The antibody Fv studied here covers a largely helical surface of antibiotic biosynthesis monooxygenase from Alphaproteobacteria, along with a neighbouring strand. Hydrophobic side chains on this surface are accompanied by acidic ones on the helices and basic ones on the strand. All structures and binding effects described here are computed predictions, and none has been measured.

Target sequence: MTTSRLAVTARFDIIPGKEAAFMKEMKKQAENSLSLEPDCHYFDICVDVDNPGRIILYELYEDAAAFEEHLASRHFAEFVETITPMITAKEIERWNRV

Starting Fv: VH: QVQLVQSGAEVKKPGSSVKVSCKASGGSFSTYAIHWVRQAPGQGLEWMGGILPFIDLTDYNQRFKGRVTITADESTSTAYMELSSLRSEDTAVYYCARGLIYLSFRGPLEYWGQGTLVTVSS VL: DIVMTQTPLSLSVTPGQPASISCRSSQSLVSRRGKNALHWYLQKPGQSPQLLIYFASNRFSGVPDRFSGSGSGTDFTLKISRVEAEDVGVYYCMQNLDSTPTFGQGTKLEIK

Computed backbone of the complex, before any changes:
Amino acid sequence: MTTSRLAVTARFDIIPGKEAAFMKEMKKQAENSLSLEPDCHYFDICVDVDNPGRIILYELYEDAAAFEEHLASRHFAEFVETITPMITAKEIERWNRV
Amino acid sequence: QVQLVQSGAEVKKPGSSVKVSCKASGGSFSTYAIHWVRQAPGQGLEWMGGILPFIDLTDYNQRFKGRVTITADESTSTAYMELSSLRSEDTAVYYCARGLIYLSFRGPLEYWGQGTLVTVSS
Amino acid sequence: DIVMTQTPLSLSVTPGQPASISCRSSQSLVSRRGKNALHWYLQKPGQSPQLLIYFASNRFSGVPDRFSGSGSGTDFTLKISRVEAEDVGVYYCMQNLDSTPTFGQGTKLEIK
């Protein structure tokens, strides 16, 4: 492979009692990214098998510029503002997909 | 009424490191980029790097070749720039500035700190 | 890196007269979104830089309307319709298109 797409993993720890509200917003964000961002190719939402308050995302973008467009989108800005009071921790990492 | 307040002036020896702080108030911290720009005496402006605190994403000017480390602490609304292996050419005023564009390194630098003079004496 | 070239490097103006500063980039500054990623700053003596104009032509909040920006692609101009004493300082253009932001070398504005 001479060029690889950009994978992003995001982990969220949710405030106890806010899991359903967070998931509603997370599903809306996934649908928005896939429908509104032509260079967002994949967006999975996973919940820890033992802990409903722990979420992992796997996202796939064409390149770093596509991820910058994702960050700058209005729908992502609304998501960030809405979910910030619902979480206790987050971790976002970027990967080259081979 | 966003305000950026930087740490005080420093005098350093060649080969040492300096860490400058930039505390933000009067607005959202984590969701705007914090940039670092320096100005040598009588010279123009040079971008060093920046951070998007919300996602802990950094971007660096390659001219510094890994001598710059930019970090942020969301709990104190404070960004830091550390410059290592100091040389006399690193004598400059170091500014922090907040980007205008939500969750982006792009766009203009909207608000600037007062600057921090770092003097590297031989 | 994109090279930003300002002309003139120094400008001396009689109060009340217009001033014009040119900025040229080594490549087009038109972003994917169709905006000119060119911004103007003023650094007054002994002060931090302050934003004047963003995306080539938008005045930042609180900037007097005697300041205006124009241009596209590679050629940009900052105009001051009537220079006042408070306008003295060094003017910088900056690109922030898609990689390392870079500044012009600055234009020093003085009052005659």
């Amino acid at each position: 492979m001479t060029t690889s797409r950009l994978a992003v993993t995001a982990r969220f720890d949710i405030i106890p009692g806010k899991e359903a509200a967070f998931m509603k917003e997370m599903k809306k964000q996934a649908e928005n990214s896939l429908s509104l961002e032509p260079d967002c190719h994949y967006f999975d939402i996973c919940v820890d098998v033992d802990n409903p308050g722990r979420i992992i995302l796997y996202e796939l973008y064409e390149d770093a510029a596509a991820f910058e467009e994702h960050l700058a989108s209005r729908h992502f800005a609304e998501f960030v503002e809405t979910i910030t009071p619902m979480i206790t921790a987050k971790e976002i990492e970027r990967w080259n997909r081979v | 009424q966003v305000q950026l307040v930087q740490s005080g002036a420093e005098v350093k020896k060649p080969g040492s490191s300096v860490k400058v702080s930039c505390k933000a108030s009067g607005g959202s911290f984590s969701t705007y980029a914090i940039h670092w720009v320096r100005q040598a005496p009588g010279q123009g402006l040079e971008w060093m790097g920046g951070i998007l605190p919300f996602i802990d994403l950094t971007d660096y000017n390659q001219r510094f070749k890994g001598r710059v480390t930019i970090t942020a602490d969301e709990s104190t609304s404070t960004a830091y720039m550390e410059l290592s292996s100091l040389r006399s050419e690193d004598t400059a005023v170091y500014y922090c500035a907040r980007g205008l564009i939500y969750l982006s390194f792009r766009g203009p630098l909207e608000y600037w700190g007062q600057g921090t003079l770092v003097t590297v004496s031989s | 890196d994109i090279v930003m070239t300002q002309t003139p490097l120094s400008l001396s103006v009689t109060p009340g007269q217009p001033a014009s500063i040119s900025c040229r980039s080594s490549q087009s500054l038109v972003s994917r979104r169709g905006k000119n990623a060119l911004h103007w700053y003023l650094q007054k003596p002994g002060q931090s830089p302050q934003l004047l104009i963003y995306f080539a032509s938008n005045r930042f909040s609180g900037v007097p309307d005697r300041f205006s920006g124009s241009g596209s692609g590679t050629d940009f101009t900052l105009k001051i319709s009537r220079v006042e004493a408070e306008d003295v300082g060094v003017y910088y253009c900056m690109q922030n298109l898609d990689s390392t932001p870079t500044f012009g070398q600055g234009t020093k504005l003085e009052i005659k």

Binder residues carry H: for the heavy chain or L: for the light chain, and target residues have no prefix. Numbering is sequential along each chain.

In the starting CDR-H2, H:Phe54 rests on Val80 and Lys90, H:Ile55 on Phe67, Leu71 and Ile92, and H:Leu57 on Arg94. CDR-H3 sets H:Tyr102 against Ala77 and H:Leu103 against Leu71, Phe76 and Val80. Salt bridges join H:Arg106 to Glu68 and framework H:Glu74 to Lys90. Each mutant is compared with the parent sequence, meaning the best design so far.

## Mutant 1: H:55 and L:29

Leucine in place of H:Ile55, with valine in place of L:Leu29, is predicted to be damaging. No reliable bound model emerges. H:Ile55 lies on hydrophobic residues while L:Leu29 has no lasting target contact, but that does not reveal which conservative change matters.

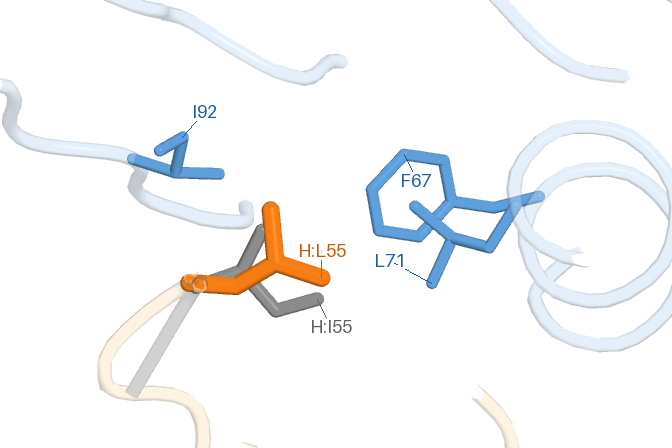
Leucine in place of H:Ile55 beside Phe67, Leu71 and Ile92, with the old side chain gray, the new one orange and target residues blue. Only one of the repeated predictions is pictured each time, with dashes for its possible hydrogen bonds; the description keeps to bonds found in a majority of the models.

## Mutant 2: CDR-H2 and L:33

Leucine in place of H:Ile55, asparagine in place of H:Asp56, isoleucine in place of H:Leu57 and lysine in place of L:Arg33 are together predicted to be advantageous. H:Leu55 keeps Leu71 and Ile92 but yields Phe67 to H:Ile57, which also lies along Arg94. H:Asn56 loses a faint contact with Arg94, and L:Lys33 only grazes Glu69. Redistributed hydrophobic packing may explain the gain, though no mutation is isolated. All four enter the parent sequence.

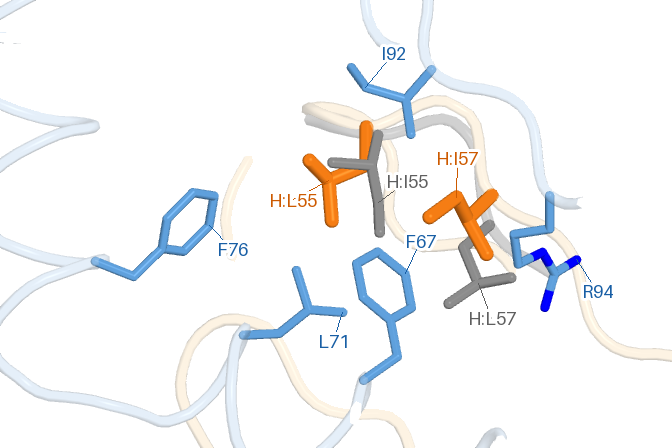
Leucine in place of H:Ile55 and isoleucine in place of H:Leu57, near Phe67, Leu71, Ile92 and Arg94.

## Mutant 3: H:58 and H:106

Aspartate in place of H:Thr58, with lysine in place of H:Arg106, is predicted to be tolerated, leaving binding about unchanged. A backbone hydrogen bond to Arg94 disappears, and the Glu68 salt bridge fades to a passing touch. Neither interaction seems essential here, and the parent sequence stays.

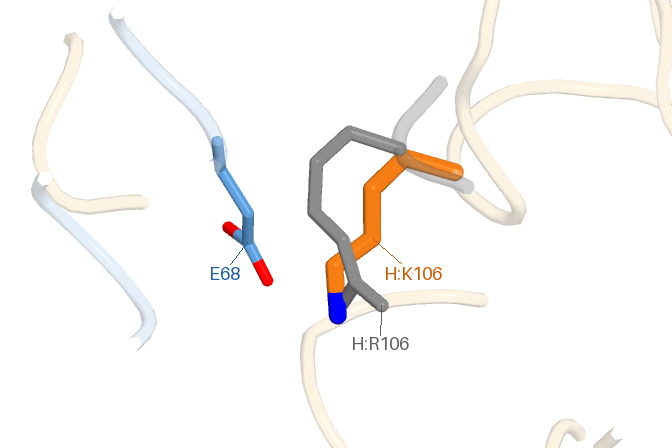
Lysine in place of H:Arg106, beside Glu68.

## Mutant 4: H:104

Asparagine in place of H:Ser104 is predicted to be advantageous. Serine makes no persistent contact, whereas the longer amide side chain reaches Glu68. In CDR-L1, L:Arg32 now meets Ala65 and L:Lys33 forms a salt bridge with Glu69, suggesting that this single CDR-H3 change helps seat the light chain. It is carried forward.

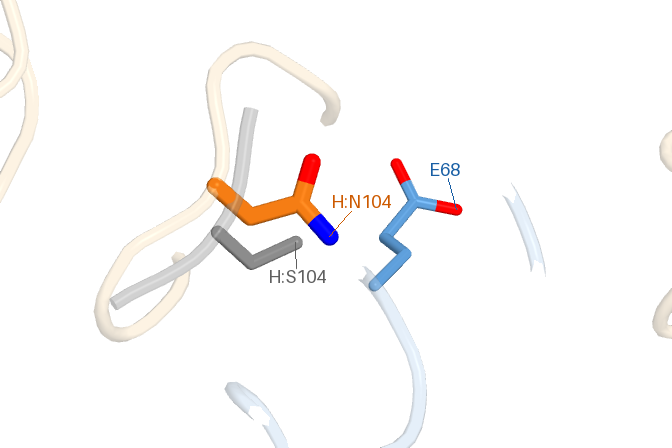
Asparagine in place of H:Ser104, next to Glu68.

## Mutant 5: H:102 and L:32

Phenylalanine in place of H:Tyr102, with tyrosine in place of L:Arg32, is predicted to be strongly damaging. H:Phe102 keeps Ala77 and adds Val80, while L:Tyr32 keeps Ala65 and hydrogen-bonds to Glu69, so the contacts do not explain the loss. Removing a positive charge near acidic residues is one possible cost.

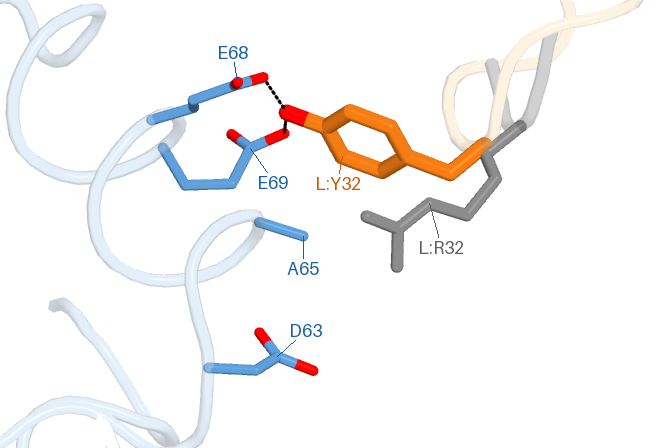
Tyrosine in place of L:Arg32, among Asp63, Ala65, Glu68 and Glu69.

## Mutant 6: H:55, CDR-H3 and L:35

Isoleucine in place of H:Leu55, lysine in place of H:Tyr102, phenylalanine in place of H:Leu103 and aspartate in place of L:Lys35 are predicted to be damaging as a set. H:Ile55 keeps the same partners, H:Phe103 adds Ala77 and Val80, and L:35 remains off the target. However, H:Lys102 leaves Ala77, and L:Arg32 abandons Ala65 to take over the Glu69 salt bridge from L:Lys33. These losses may outweigh the added packing.

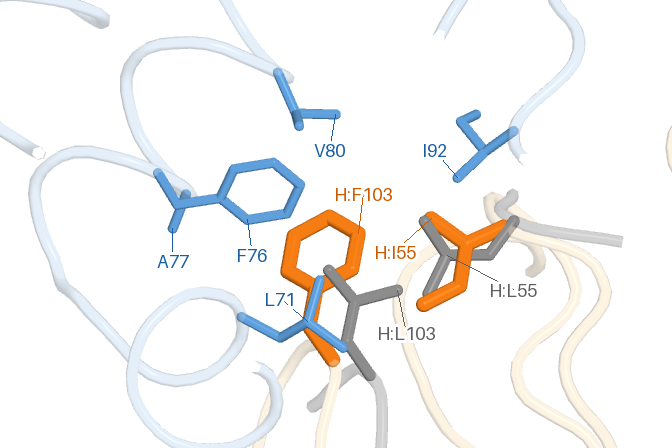
Phenylalanine in place of H:Leu103 and isoleucine in place of H:Leu55, with Leu71, Phe76, Val80 and Ile92.

## Mutant 7: H:57 and H:102

Glutamate in place of H:Ile57, with serine in place of H:Tyr102, is predicted to be severely damaging. The binding mode becomes uncertain. Glutamate could in principle pair with Arg94, but it replaces a hydrophobic partner for that side chain, and serine is probably too small to cover Ala77.

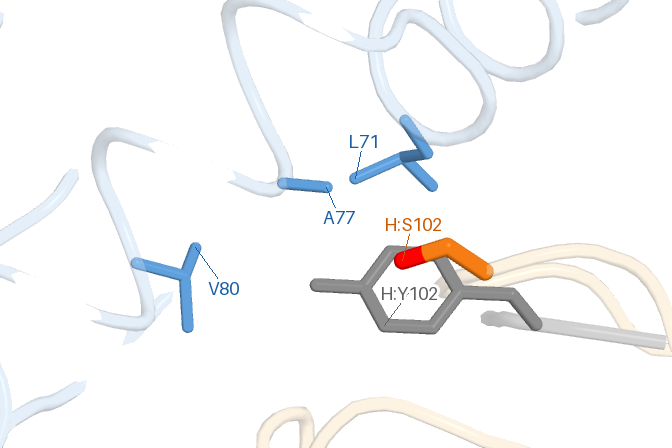
Serine in place of H:Tyr102, near Leu71, Ala77 and Val80.

## Mutant 8: H:55 and L:32

Tryptophan in place of H:Leu55, with tyrosine in place of L:Arg32, is predicted to be highly damaging. The Fv cannot be placed reliably. An indole may crowd the space that leucine fills against Leu71 and Ile92, although the loss of arginine beside Ala65 could also contribute.

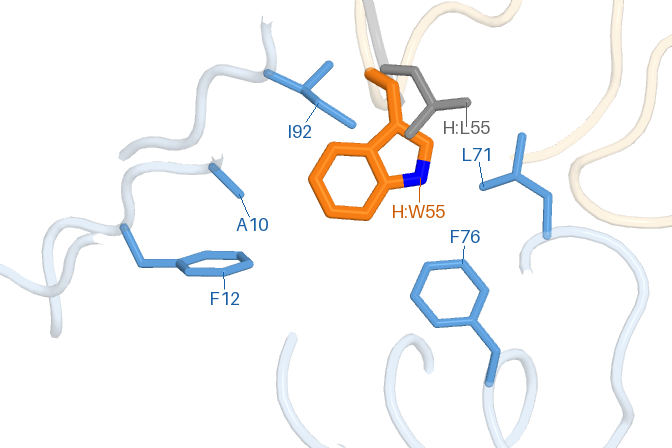
Tryptophan in place of H:Leu55, with Phe12, Leu71, Phe76 and Ile92.

## Mutant 9: Branching at H:55 and H:103

Isoleucine in place of H:Leu55 and valine in place of H:Leu103 are predicted to be strongly damaging, with no dependable complex. Both parent leucines touch Leu71. Since isoleucine at H:55 is compatible with earlier bound models, suspicion falls more on the shorter valine, which may fail to reach Leu71 and Phe76.

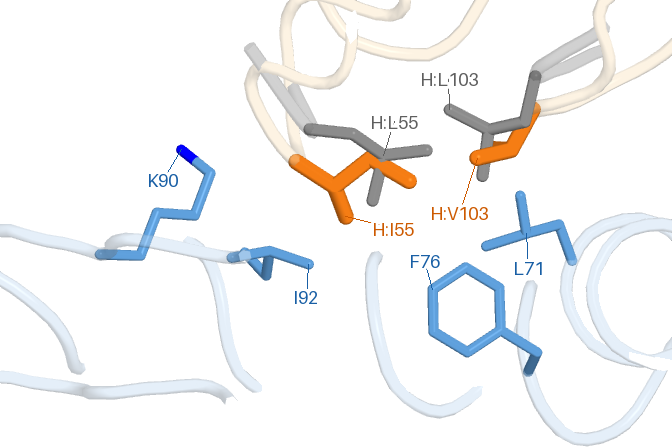
Isoleucine in place of H:Leu55 and valine in place of H:Leu103, near Leu71, Phe76 and Ile92.

## Mutant 10: Aromatics at H:55 and H:103

Tyrosine in place of H:Leu55, with tryptophan in place of H:Leu103, is predicted to be severely damaging. No convincing bound arrangement remains. Two large, rigid rings around Leu71 may demand more room than the leucines vacate.

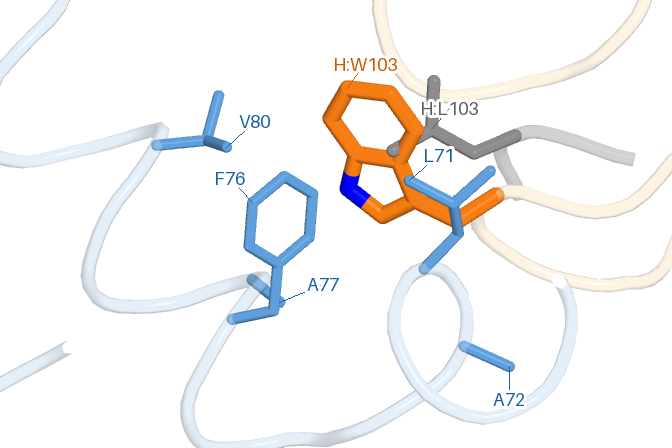
Tryptophan in place of H:Leu103, beside Leu71, Phe76 and Val80.

## Mutant 11: H:54, H:103 and CDR-L1

Combining tyrosine in place of H:Phe54, valine in place of H:Leu103, isoleucine in place of L:Arg32 and arginine in place of L:Lys33 is predicted to be highly damaging. The new contacts cannot be modelled with confidence. Possible costs include a polar hydroxyl near Val80, a shorter reach toward Phe76 and less positive charge facing the acidic patch.

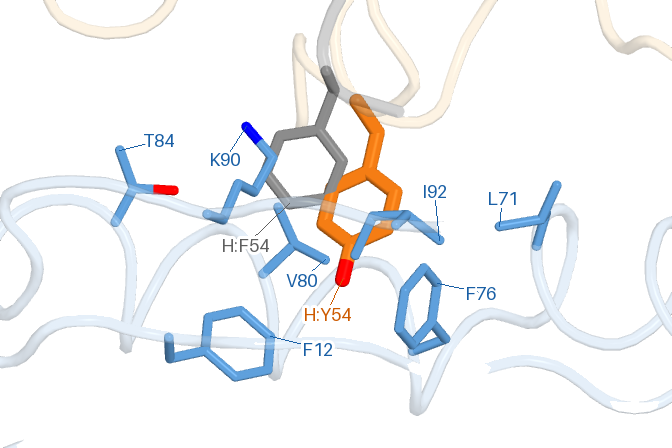
Tyrosine in place of H:Phe54, among Phe12, Phe76, Val80 and Lys90.

## Mutant 12: H:54 and H:58

Glycine in place of H:Phe54, with serine in place of H:Thr58, is predicted to be strongly damaging and leaves the complex unresolved. H:Thr58 only brushes Arg94, so the likelier cause is glycine, which removes the ring lying on Val80 and Lys90 and may loosen the loop.

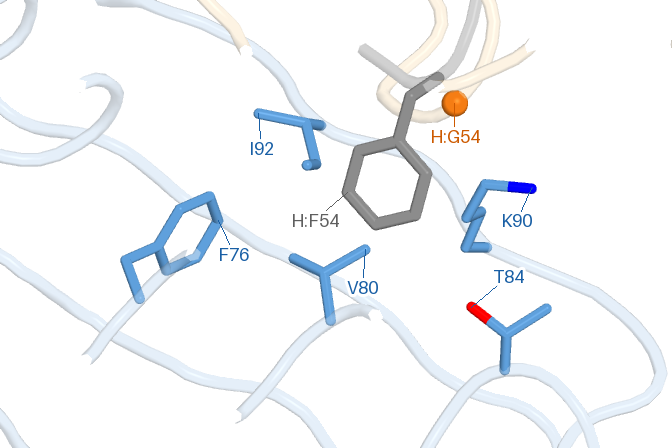
Glycine in place of H:Phe54, near Phe76, Val80 and Lys90.

## Mutant 13: CDR-H2 and CDR-H3

Tyrosine in place of H:Leu55, leucine in place of H:Ile57, threonine in place of H:Tyr102 and histidine in place of H:Arg106 are jointly predicted to be severely damaging. Without a trustworthy bound model, the cause is open. Like other unfavorable mutants, this one puts a ring near Ile92 and removes one from Ala77.

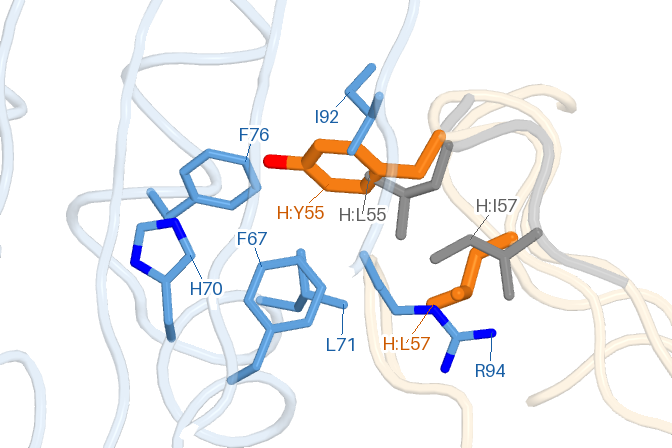
Tyrosine in place of H:Leu55 and leucine in place of H:Ile57, with Phe67, Leu71, Ile92 and Arg94.

## Mutant 14: H:31, H:57, H:104 and L:33

Leucine in place of both H:Thr31 and H:Ile57, with serine in place of both H:Asn104 and L:Lys33, is predicted to be strongly damaging. H:Leu31 merely grazes Val80, as threonine does, and H:Leu57 retains Arg94. The serines give up the Glu68 contact and the Glu69 salt bridge, losses that a new bridge from L:Arg32 to Asp39 apparently cannot offset.

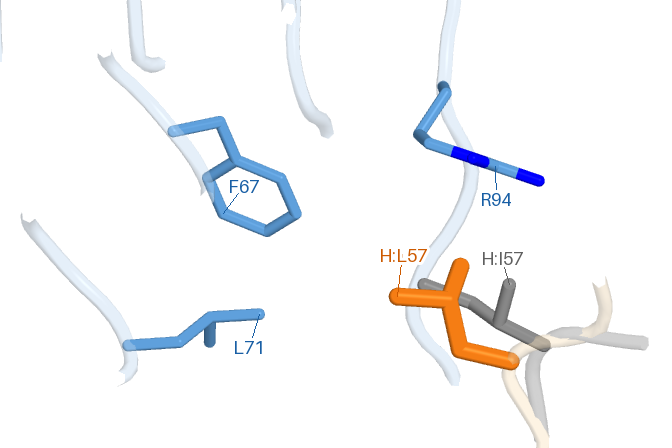
Leucine in place of H:Ile57, beside Phe67, Leu71 and Arg94.

## Mutant 15: H:31 and H:109

Leucine in place of H:Thr31, with phenylalanine in place of H:Leu109, is predicted to be strongly advantageous. Where threonine skims Val80, this CDR-H1 leucine lies along the helix against Ala77, Val80 and Glu81. H:Ser28 gains a hydrogen bond to Glu81, and H:Phe54 adds Phe76 and Ile83.

Neither residue at H:109 holds a target contact, but phenylalanine may help position the loops. Since H:Leu31 hardly engages in the previous mutant, its packing appears to depend on context. Both mutations join the parent sequence.

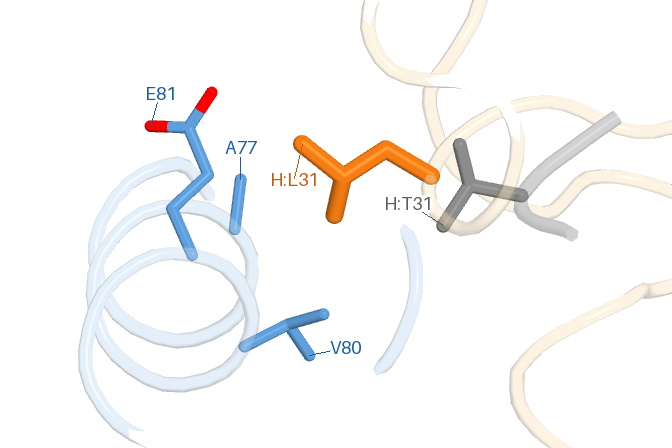
Leucine in place of H:Thr31, with Ala77, Val80 and Glu81.

## Mutant 16: H:103 and L:33

Tyrosine in place of H:Leu103, with arginine in place of L:Lys33, is predicted to be highly damaging. No credible binding geometry emerges. Tyrosine brings bulk and a hydroxyl to the nonpolar Leu71 and Phe76, while arginine keeps the charge but may not reproduce lysine's fit with Glu69.

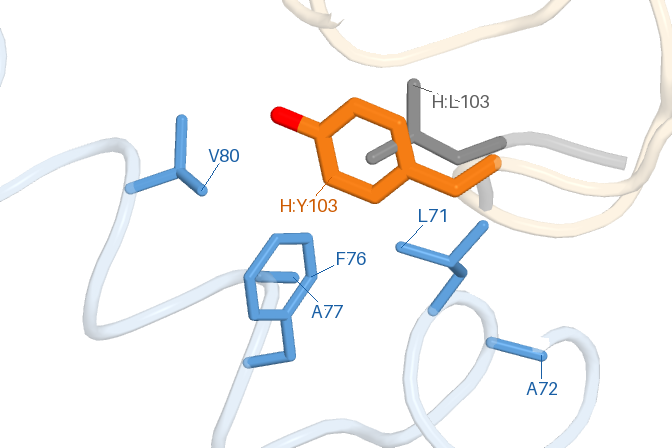
Tyrosine in place of H:Leu103, near Leu71, Phe76 and Val80.

## Mutant 17: H:31, H:57 and CDR-H3

Isoleucine in place of H:Leu31, threonine in place of H:Ile57, phenylalanine in place of H:Tyr102 and proline in place of H:Arg106 are predicted to be severely damaging, leaving the Fv's placement uncertain. Proline cannot keep the Glu68 salt bridge and may distort CDR-H3, while the other changes could disturb packing on Ala77, Val80 and Arg94.

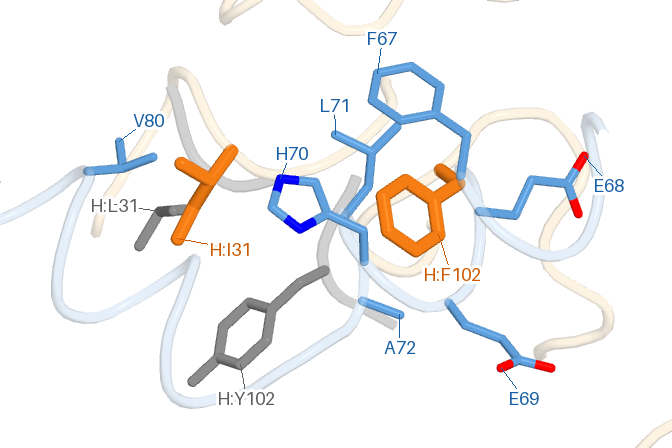
Phenylalanine in place of H:Tyr102 and isoleucine in place of H:Leu31, laid onto the parent's pose near Leu71, Ala72 and Val80.

## What the target wants from a binder

The best design is mutant 15, predicted to bind far better than the starting Fv. It carries H:Leu31, H:Leu55, H:Asn56, H:Ile57, H:Asn104, H:Phe109 and L:Lys33, and its interface is modelled with confidence.

Final Fv: VH: QVQLVQSGAEVKKPGSSVKVSCKASGGSFSLYAIHWVRQAPGQGLEWMGGILPFLNITDYNQRFKGRVTITADESTSTAYMELSSLRSEDTAVYYCARGLIYLNFRGPFEYWGQGTLVTVSS VL: DIVMTQTPLSLSVTPGQPASISCRSSQSLVSRKGKNALHWYLQKPGQSPQLLIYFASNRFSGVPDRFSGSGSGTDFTLKISRVEAEDVGVYYCMQNLDSTPTFGQGTKLEIK

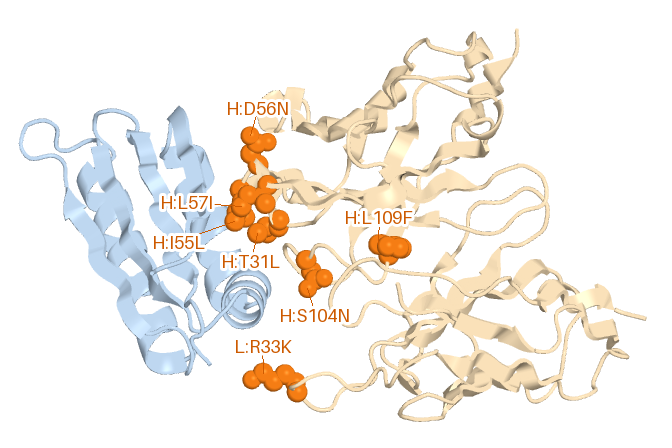
The whole final complex, with the target pale blue, the binder pale orange and side chains that differ from the start as orange spheres.

The predictions favor a closely fitted hydrophobic centre. Leucines at H:55 and H:103 share Leu71, and phenylalanine at H:54 sits among Phe12, Phe76, Val80, Ile83 and Lys90. Leucine at H:31 and tyrosine at H:102 cover the helix around Ala77, while isoleucine at H:57 lies along Arg94.

Around this centre they favor polar and charged partners: asparagine at H:104 against Glu68, arginine at L:32 for Asp63 and lysine at L:33 for Glu69. H:Ser28 bonds to Glu81, H:Glu74 to Lys90 and H:Arg106 to Glu68, though lysine appears tolerated at H:106.

They argue against aromatics at H:55, valine or large rings at H:103, replacing H:Phe54 or H:Tyr102, and removing positive charge from CDR-L1. These cautions come from combined mutations, so each remains an inference about the individual position.